Scientist: What are the two sequences?

Colleague: The target is FabZ, a dehydratase of bacterial fatty acid synthesis, here from a Vulcanimicrobiota bacterium. The binder is a 70-residue helical minibinder.

Target: MDILQLMTVLPHRYPFLLIDRITSFERHKRAAGYKNLTMNEPFFQGHFPGYPLMPGVLMIEALAQLGGTIILGPDDFRRRTALLTGIDKAKFRRPVVPGDRLDMETELIRRRSGMGWVSAEAKVEGKLACTAELMFSVGAVADFVWDASVLHS
Starting binder: GRPLTPRQRAIVRRGELLAEASLRAEGVPGVRVFAEILRRLVRVTRNPERRFAYEQALRATELLAREAAQ

A model of the two together, with the target as the first chain:
């Protein structure tokens, strides 16, 4: 799944779309993808002067974007949303810097009516950079009107 | 002001969760980094409804940073 296909299933856009490609995808099971880090990423400007490091919060956000894809599946995105409802056990193991490829994997580890729990890992050159557990609420999107009839009052 | 739409509430809630996770993992400095990321999102987001949601997430993140620094 290249960037053009990604843009049909994820609402995020520049500068907050944090996945360059999805390399494997099994709806309601797992997904893998990556982000290339370059010196031109906007978040390196202030993090940190003279010592560029990817902010940990953006590693978690990237994993959450990937994890959302396995909860909904590509066909459901316009009609439904996976709402992030929890972040647990977030750990940052290694710095991620310009020149790195952040390889990400997410797996649905438990599903219950309207809820999904996702195990998330990010690696650089096969070594862990970030791990977390993410919780999503699923299925409430039928109450959110996405089309032109969105409630305005 | 207006009440938030469901999509806006989802953006704000996600921001709150990320800010809280940043605090747990990296302390106040981590929350301040996330606030700066949100400031940049506010500056570059042209859609007014999304921009407003990012502004609310930024406000919540700034409050968390102030409370945690006490």
């Amino acid at each position: 799944m290249d960037i053009l296909q990604l843009m049909t299933v994820l609402p995020h856009r520049y500068p907050f779309l944090l996945i360059d490609r999805i390399t494997s995808f099994e709806r309601h099971k797992r997904a893998a993808g990556y982000k290339n880090l370059t010196m031109n990423e906007p978040f390196f400007q202030g993090h940190f002067p003279g010592y560029p490091l990817m902010p940990g919060v953006l590693m978690i956000e990237a994993l959450a974007q990937l994890g959302g894809t396995i909860i909904l599946g590509p066909d459901d995105f316009r009609r439904r949303t996976a709402l992030l409802t929890g972040i647990d056990k977030a750990k940052f193991r290694r710095p991620v810097v310009p020149g790195d490829r952040l390889d990400m994997e997410t797996e649905l580890i438990r599903r219950r009516s309207g809820m999904g729990w996702v195990s998330a890992e990010a690696k650089v050159e096969g070594k862990l950079a970030c791990t977390a557990e993410l919780m999503f609420s699923v299925g409430a999107v039928a109450d959110f009107v996405w089309d032109a009839s969105v409630l305005h009052s | 002001g207006r009440p938030l739409t469901p999509r806006q509430r989802a953006i704000v809630r996600r921001g709150e969760l990320l800010a809280e996770a940043s605090l747990r993992a990296e302390g106040v400095p981590g929350v301040r980094v996330f606030a700066e990321i949100l400031r940049r999102l506010v500056r570059v987001t042209r859609n007014p409804e999304r921009r407003f949601a990012y502004e609310q997430a930024l406000r919540a993140t700034e409050l968390l940073a102030r409370e945690a620094a006490q």

Scientist: Where does the binder sit?

Colleague: Its first two helices cover a largely greasy surface: the target's helix around V57, I60 and E61, its strand from L83 to I87, and loops carrying P15, F16, H47, P55 and F92. Everything here is computed, not measured: both the complexes and the rankings come from structure prediction and its interface scores.

Scientist: The first mutant has R to A at position 7, G to Q at 30 and L to R at 41. How does it do?

Colleague: It ranks far worse, so the start remains the best design so far. In the start, helix 1's R7 rests on the target's W146, and helix 2's L41 covers P15 and F16; G30 has no lasting contact. The mutant gives no trustworthy complex, so its new contacts can't be read. One likely factor is the charge that R41 brings to a greasy patch.

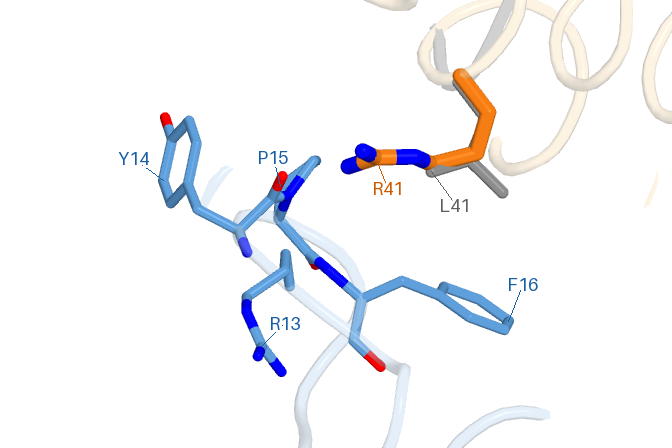
L to R at position 41, laid onto the earlier pose: old side chain gray, new one orange, and the target's R13, Y14, P15 and F16 blue. In every panel, a dashed line is a polar contact in that particular model; a bond that most other predictions lack is treated as absent in the text.

Scientist: What about R to E at 7, R to D at 13 and F to V at 34?

Colleague: This mutant strongly underperforms in silico, and the start is kept. R7 touches W146, R13 only grazes T85, and F34 on helix 2 covers V57. Again no reliable complex emerges. Two positive charges become negative and an aromatic ring shrinks; any of these may contribute.

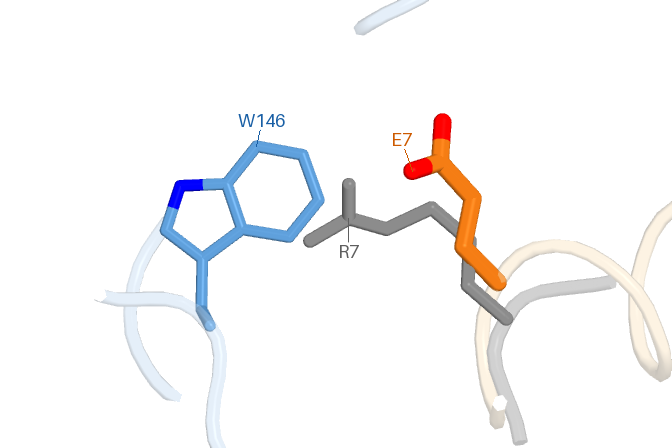
R to E at position 7, laid onto the earlier pose, with the target's W146.

Scientist: And E to S at 26, T to I at 45 and P to E at 48?

Colleague: The predicted effect is strongly negative, so nothing carries forward. Only E26, near the end of helix 1, has a target contact beforehand, against F92. Serine is shorter and probably covers less of that ring, but the model of the mutant is too uncertain to confirm it.

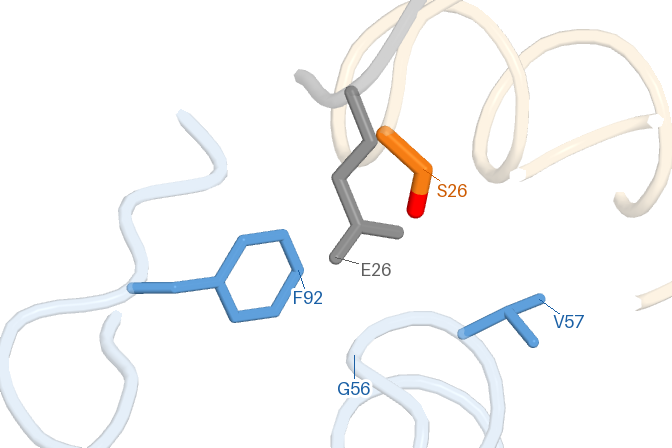
E to S at position 26, laid onto the earlier pose, near the target's G56, V57 and F92.

Scientist: Does a large side chain suit position 26? This mutant has E to Y there, I to M at 37 and R to Y at 40.

Colleague: It ranks far worse, and the start stays in place. E26 touches F92, while on helix 2 I37 sits against P55 and L58, and R40 against P42. No dependable pose replaces these contacts, so they don't show which mutation does the harm.

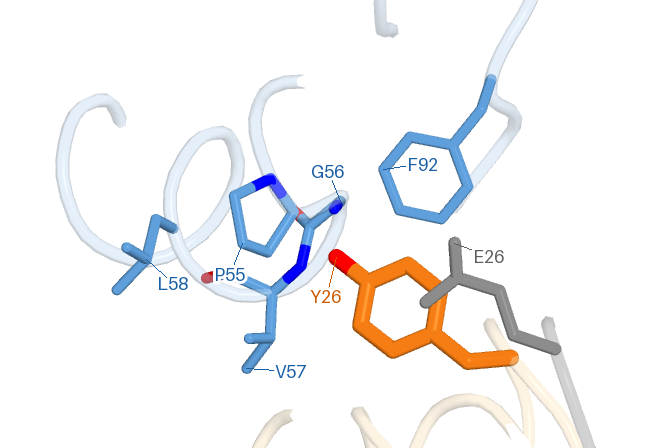
E to Y at position 26, laid onto the earlier pose, near the target's P55, G56, V57, L58 and F92.

Scientist: Next come R to F at 9, E to D at 26 and L to A at 41.

Colleague: This one underperforms by a wide margin, though its contacts can be read. F9 gains L83, F144 and W146, D26 hydrogen-bonds to the backbone of G56, and A41 still meets P15 and F16. But the binder shifts, and L18 loses I60 and I87. The smaller A41 probably fills its patch less well; otherwise the contacts leave the size of the drop unexplained. The start is still the best design so far.

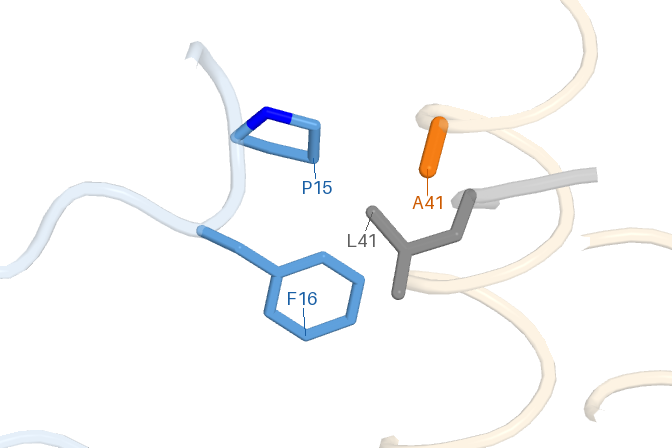
L to A at position 41, beside the target's P15 and F16.

Scientist: Now R to F at 7, S to A at 22 and V to R at 44.

Colleague: This mutant outperforms the start in silico and becomes the best design so far. F7 leaves W146 for T81, L83 and F144, where a greasy ring plausibly fits better than a charge. A22, in helix 1, now rests on V57, and R44, in helix 2, keeps V44's contact with P15. The binder shifts, costing L18 its contacts with I60, E61 and I87, while R24 gains a hydrogen bond to the backbone of A90. The three mutations share the credit.

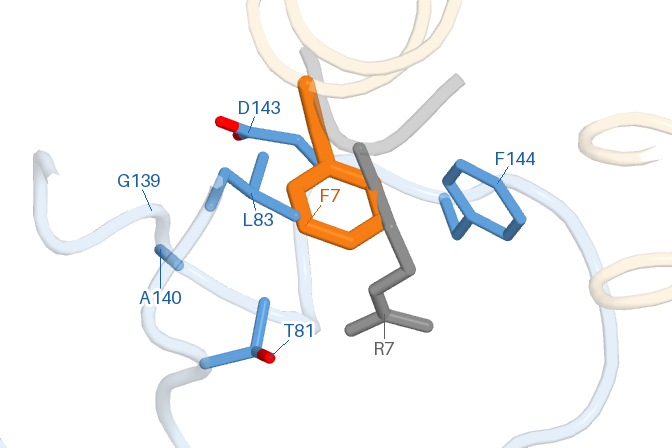
R to F at position 7, with the target's T81, L83, G139, A140, D143 and F144.

Scientist: On that background, L to D at 18, V to Y at 33 and Y to W at 54?

Colleague: The predicted effect is strongly negative, and the mutant is dropped. L18 sits on V57, V33 on H47, and Y54, from helix 3, on F16. The new complex can't be trusted. Aspartate's charge is a likely problem beside a valine, though the other two mutations can't be cleared.

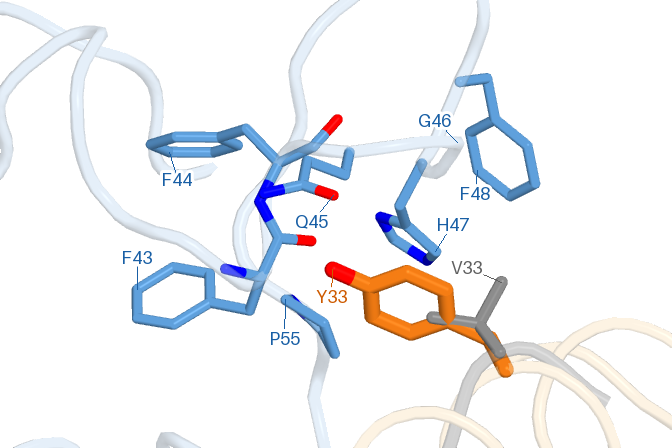
V to Y at position 33, laid onto the earlier pose, near the target's F43, F44, Q45, G46, H47, F48 and P55.

Scientist: What if R14 becomes I, A25 becomes M and E49 becomes D?

Colleague: That ranks far worse, and the best design so far is unchanged. R14 forms a salt bridge with the target's E61 and also covers L84. A25 nestles against G56 and F92, and E49 touches W146 and L151. Isoleucine can't form a salt bridge, which may matter most, but the mutant has no dependable pose to prove it.

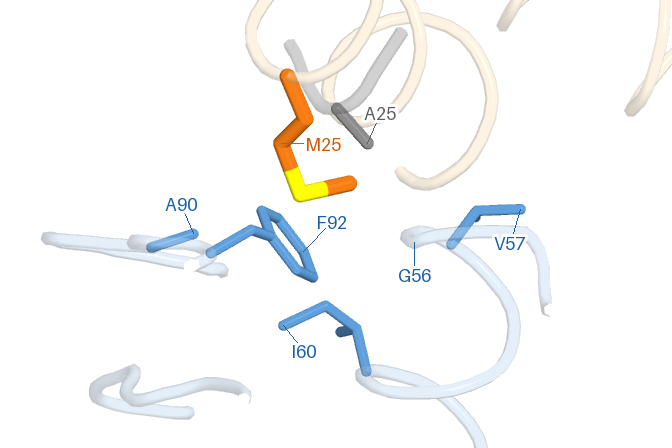
A to M at position 25, near the target's G56, V57, I60, A90 and F92.

Scientist: Then F to A at 7, P to M at 48 and F to L at 52.

Colleague: It falls far behind in silico and isn't carried forward. A7 loses T81, L83 and F144, keeping only a glancing contact with D143. L52 loses W146, and position 48 is idle before and after. Alanine is probably too small to replace the ring at 7, though the change at 52 may also count.

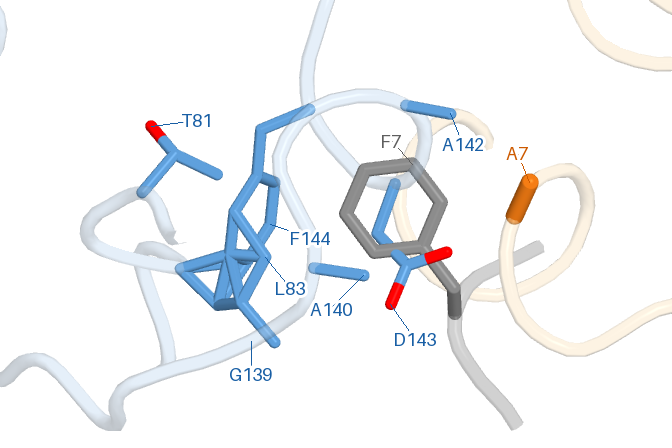
F to A at position 7, with the target's T81, L83, G139, A140, A142, D143 and F144.

Scientist: How about F to L at 34, R to K at 44 and E to D at 49?

Colleague: The result is much worse, so this mutant is set aside too. All three positions lose their steady contacts: 34 with V57, 44 with P15, and 49 with W146 and L151. Even conservative swaps can fail here, perhaps because leucine lacks phenylalanine's flat ring. The pose also moves, so no single mutation takes the blame.

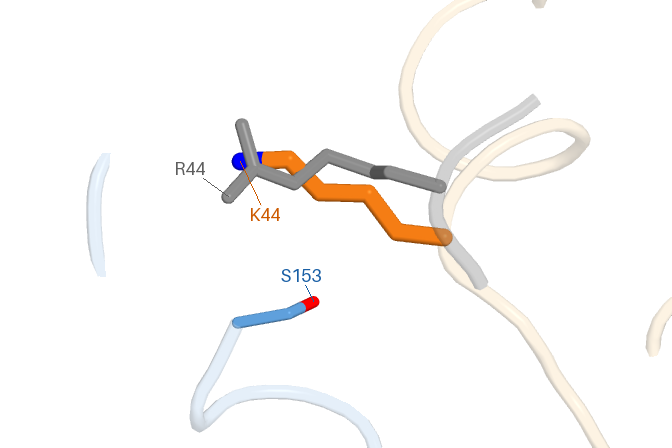
R to K at position 44, with the target's S153.

Scientist: Q to F at 8, A to I at 22 and V to R at 33?

Colleague: It underperforms heavily, and the best design so far holds. Yet I22 adds G56 and F92 to V57, R33 touches H47 and F48, and L18 regains I60 and I87. F8 finds nothing steady, and F7 and I11 lose L83. These contacts don't account for so poor a ranking; more of them doesn't guarantee a better prediction.

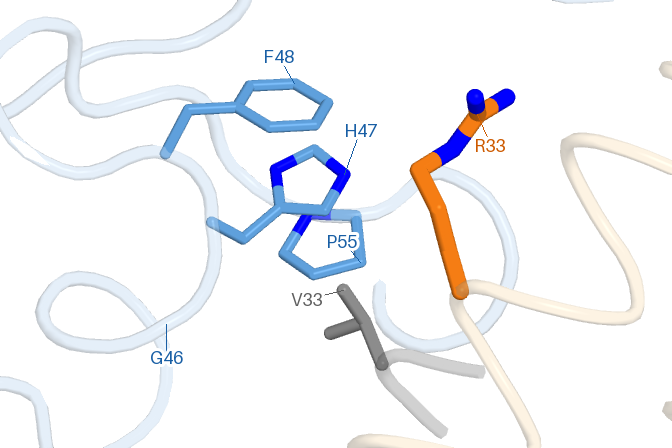
V to R at position 33, beside the target's G46, H47, F48 and P55.

Scientist: Now F to A at 7, E to Q at 26 and E to R at 49.

Colleague: This mutant ranks far worse and goes no further. A7 again gives up T81, L83 and F144 for D143. Q26 loses E26's hydrogen bond to the backbone of G56, and R49 loses W146 and L151. The missing ring at 7 is a reasonable suspect, but not an isolated one.

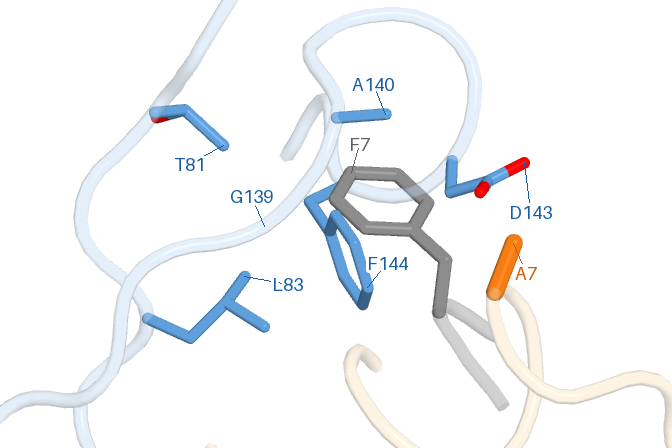
F to A at position 7, with the target's T81, L83, G139, A140, D143 and F144.

Scientist: Here E to Q at 26 returns, with A to V at 22 and R to L at 50.

Colleague: This time the predicted effect is positive, and the mutant is the new best design so far. V22 stays on V57, and Q26 trades the G56 hydrogen bond for contact with F92. L50, in helix 3, touches nothing steadily, whereas R50 sat against the target's R13; removing that pairing of like charges may help. L18 regains I60, E61 and I87, although F7 and I11 lose L83. Q26 also appeared in a poor mutant, so it can't be credited alone.

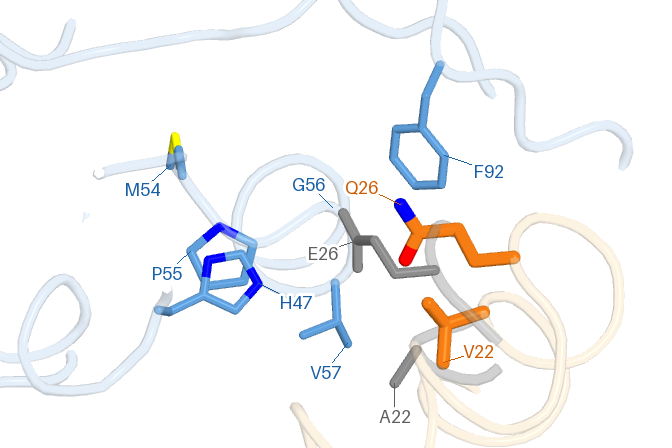
E to Q at position 26 and A to V at 22, near the target's H47, M54, P55, G56, V57 and F92.

Scientist: And F to L at 34, L to R at 41 and E to R at 49?

Colleague: It ranks far worse and is rejected. F34 covers V57 and L41 covers P15 and F16, while E49 no longer has a steady contact in this background. The mutant's pose is unreliable. Losing a ring and placing a charge on a greasy patch both look unfavorable.

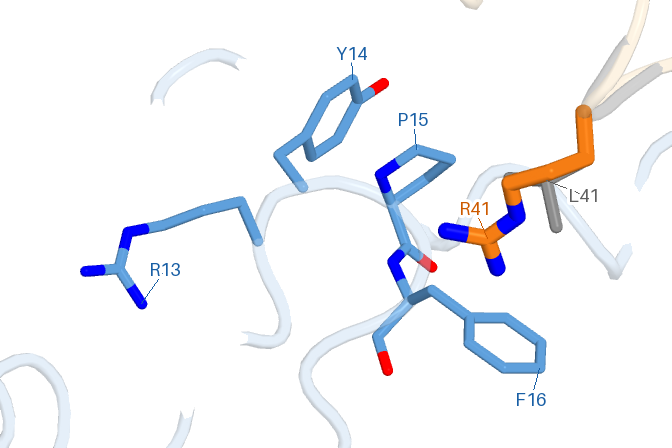
L to R at position 41, laid onto the earlier pose, near the target's R13, Y14, P15 and F16.

Scientist: L to E at 17, V to I at 33 and R to Y at 40?

Colleague: That is a large step down in silico, so the best design so far stands. L17 lies along L84, T85, G86 and I87, V33 touches H47 and P55, and R40 hydrogen-bonds to Q45. No credible complex forms. A charged glutamate on that mostly greasy strand is the likeliest fault, with the loss of R40 another candidate.

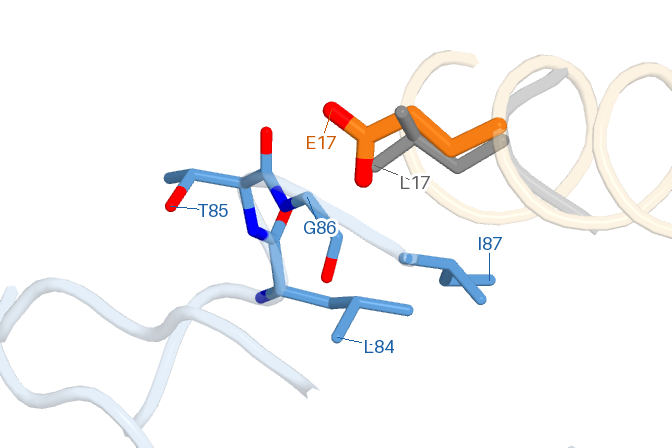
L to E at position 17, laid onto the earlier pose, along the target's L84, T85, G86 and I87.

Scientist: Q to S at 26, F to I at 34 and I to F at 37?

Colleague: It performs far worse in prediction and isn't kept. S26 only grazes F92, I34 still meets V57, and F37 swaps P55 for F43 while holding L58. Elsewhere, L17 loses G86 and I87, and L18 loses E61. The altered sizes may disturb the fit, but which one matters is unclear.

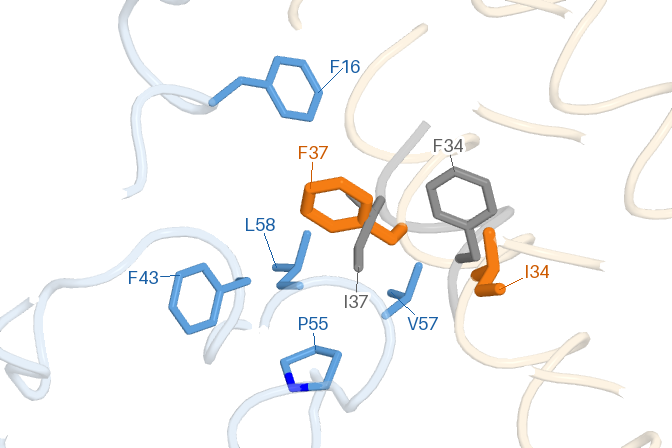
I to F at position 37 and F to I at 34, near the target's F16, F43, P55, V57 and L58.

Scientist: P to I at 6, L to W at 18 and Y to T at 54?

Colleague: The ranking drops sharply, and the best design so far is retained. P6 touches V141, L18 fits among V57, I60, E61 and I87, and Y54 has no steady contact. Tryptophan is probably too bulky for L18's place, though the lack of a reliable pose keeps that tentative.

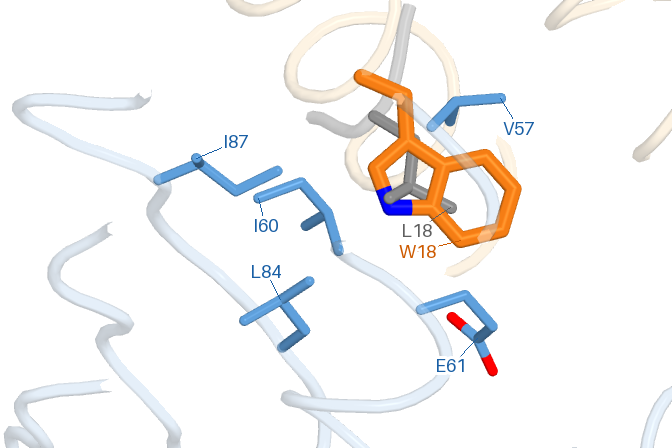
L to W at position 18, near the target's V57, I60, E61, L84 and I87.

Scientist: Which design comes out on top overall?

Colleague: The mutant that brought in V22, Q26 and L50, on top of F7, A22 and R44. It ranks far better than the start, with a confident predicted interface.

Final binder: GRPLTPFQRAIVRRGELLAEAVLRAQGVPGVRVFAEILRRLVRRTRNPELRFAYEQALRATELLAREAAQ

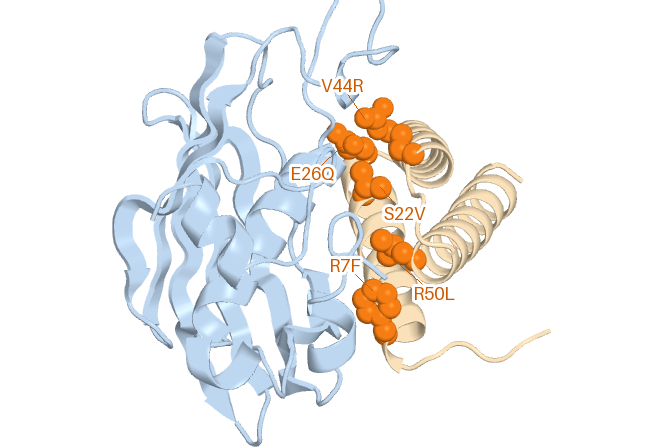
The whole final complex, with the target pale blue, the binder pale orange, and the side chains that differ from the start as orange spheres.

Scientist: So what does this target want from a binder?

Colleague: The predictions favor a greasy core on two helices. On helix 1, L17 lies along the L84 to I87 strand and L18 fits between that strand and V57 and I60; mutants with a charge at either place, or tryptophan at 18, all fare badly. On helix 2, F34 covers V57, I37 meets P55 and L58, and L41 covers P15 and F16. Every mutant replacing F34 with valine, leucine or isoleucine ranks far worse, as do those with arginine or alanine at 41.

Polar contacts belong around that core: R14 with E61, R24 with the backbone of I87, R40 with Q45, and R44 with Y14. R24 is never varied, so its value is only inferred.

Position 7 seems to favor phenylalanine near F144 over alanine. Small residues suit 22 and 25, where V22 meets V57 and A25 meets F92, while V33 is best left alone. Glutamine is acceptable at 26, but only in the right company.

Avoid charges on the greasy patches, and avoid trimming or swelling the core side chains. Since mutations always came in threes, these remain leanings of the predictions, not isolated effects, and real binding is unknown.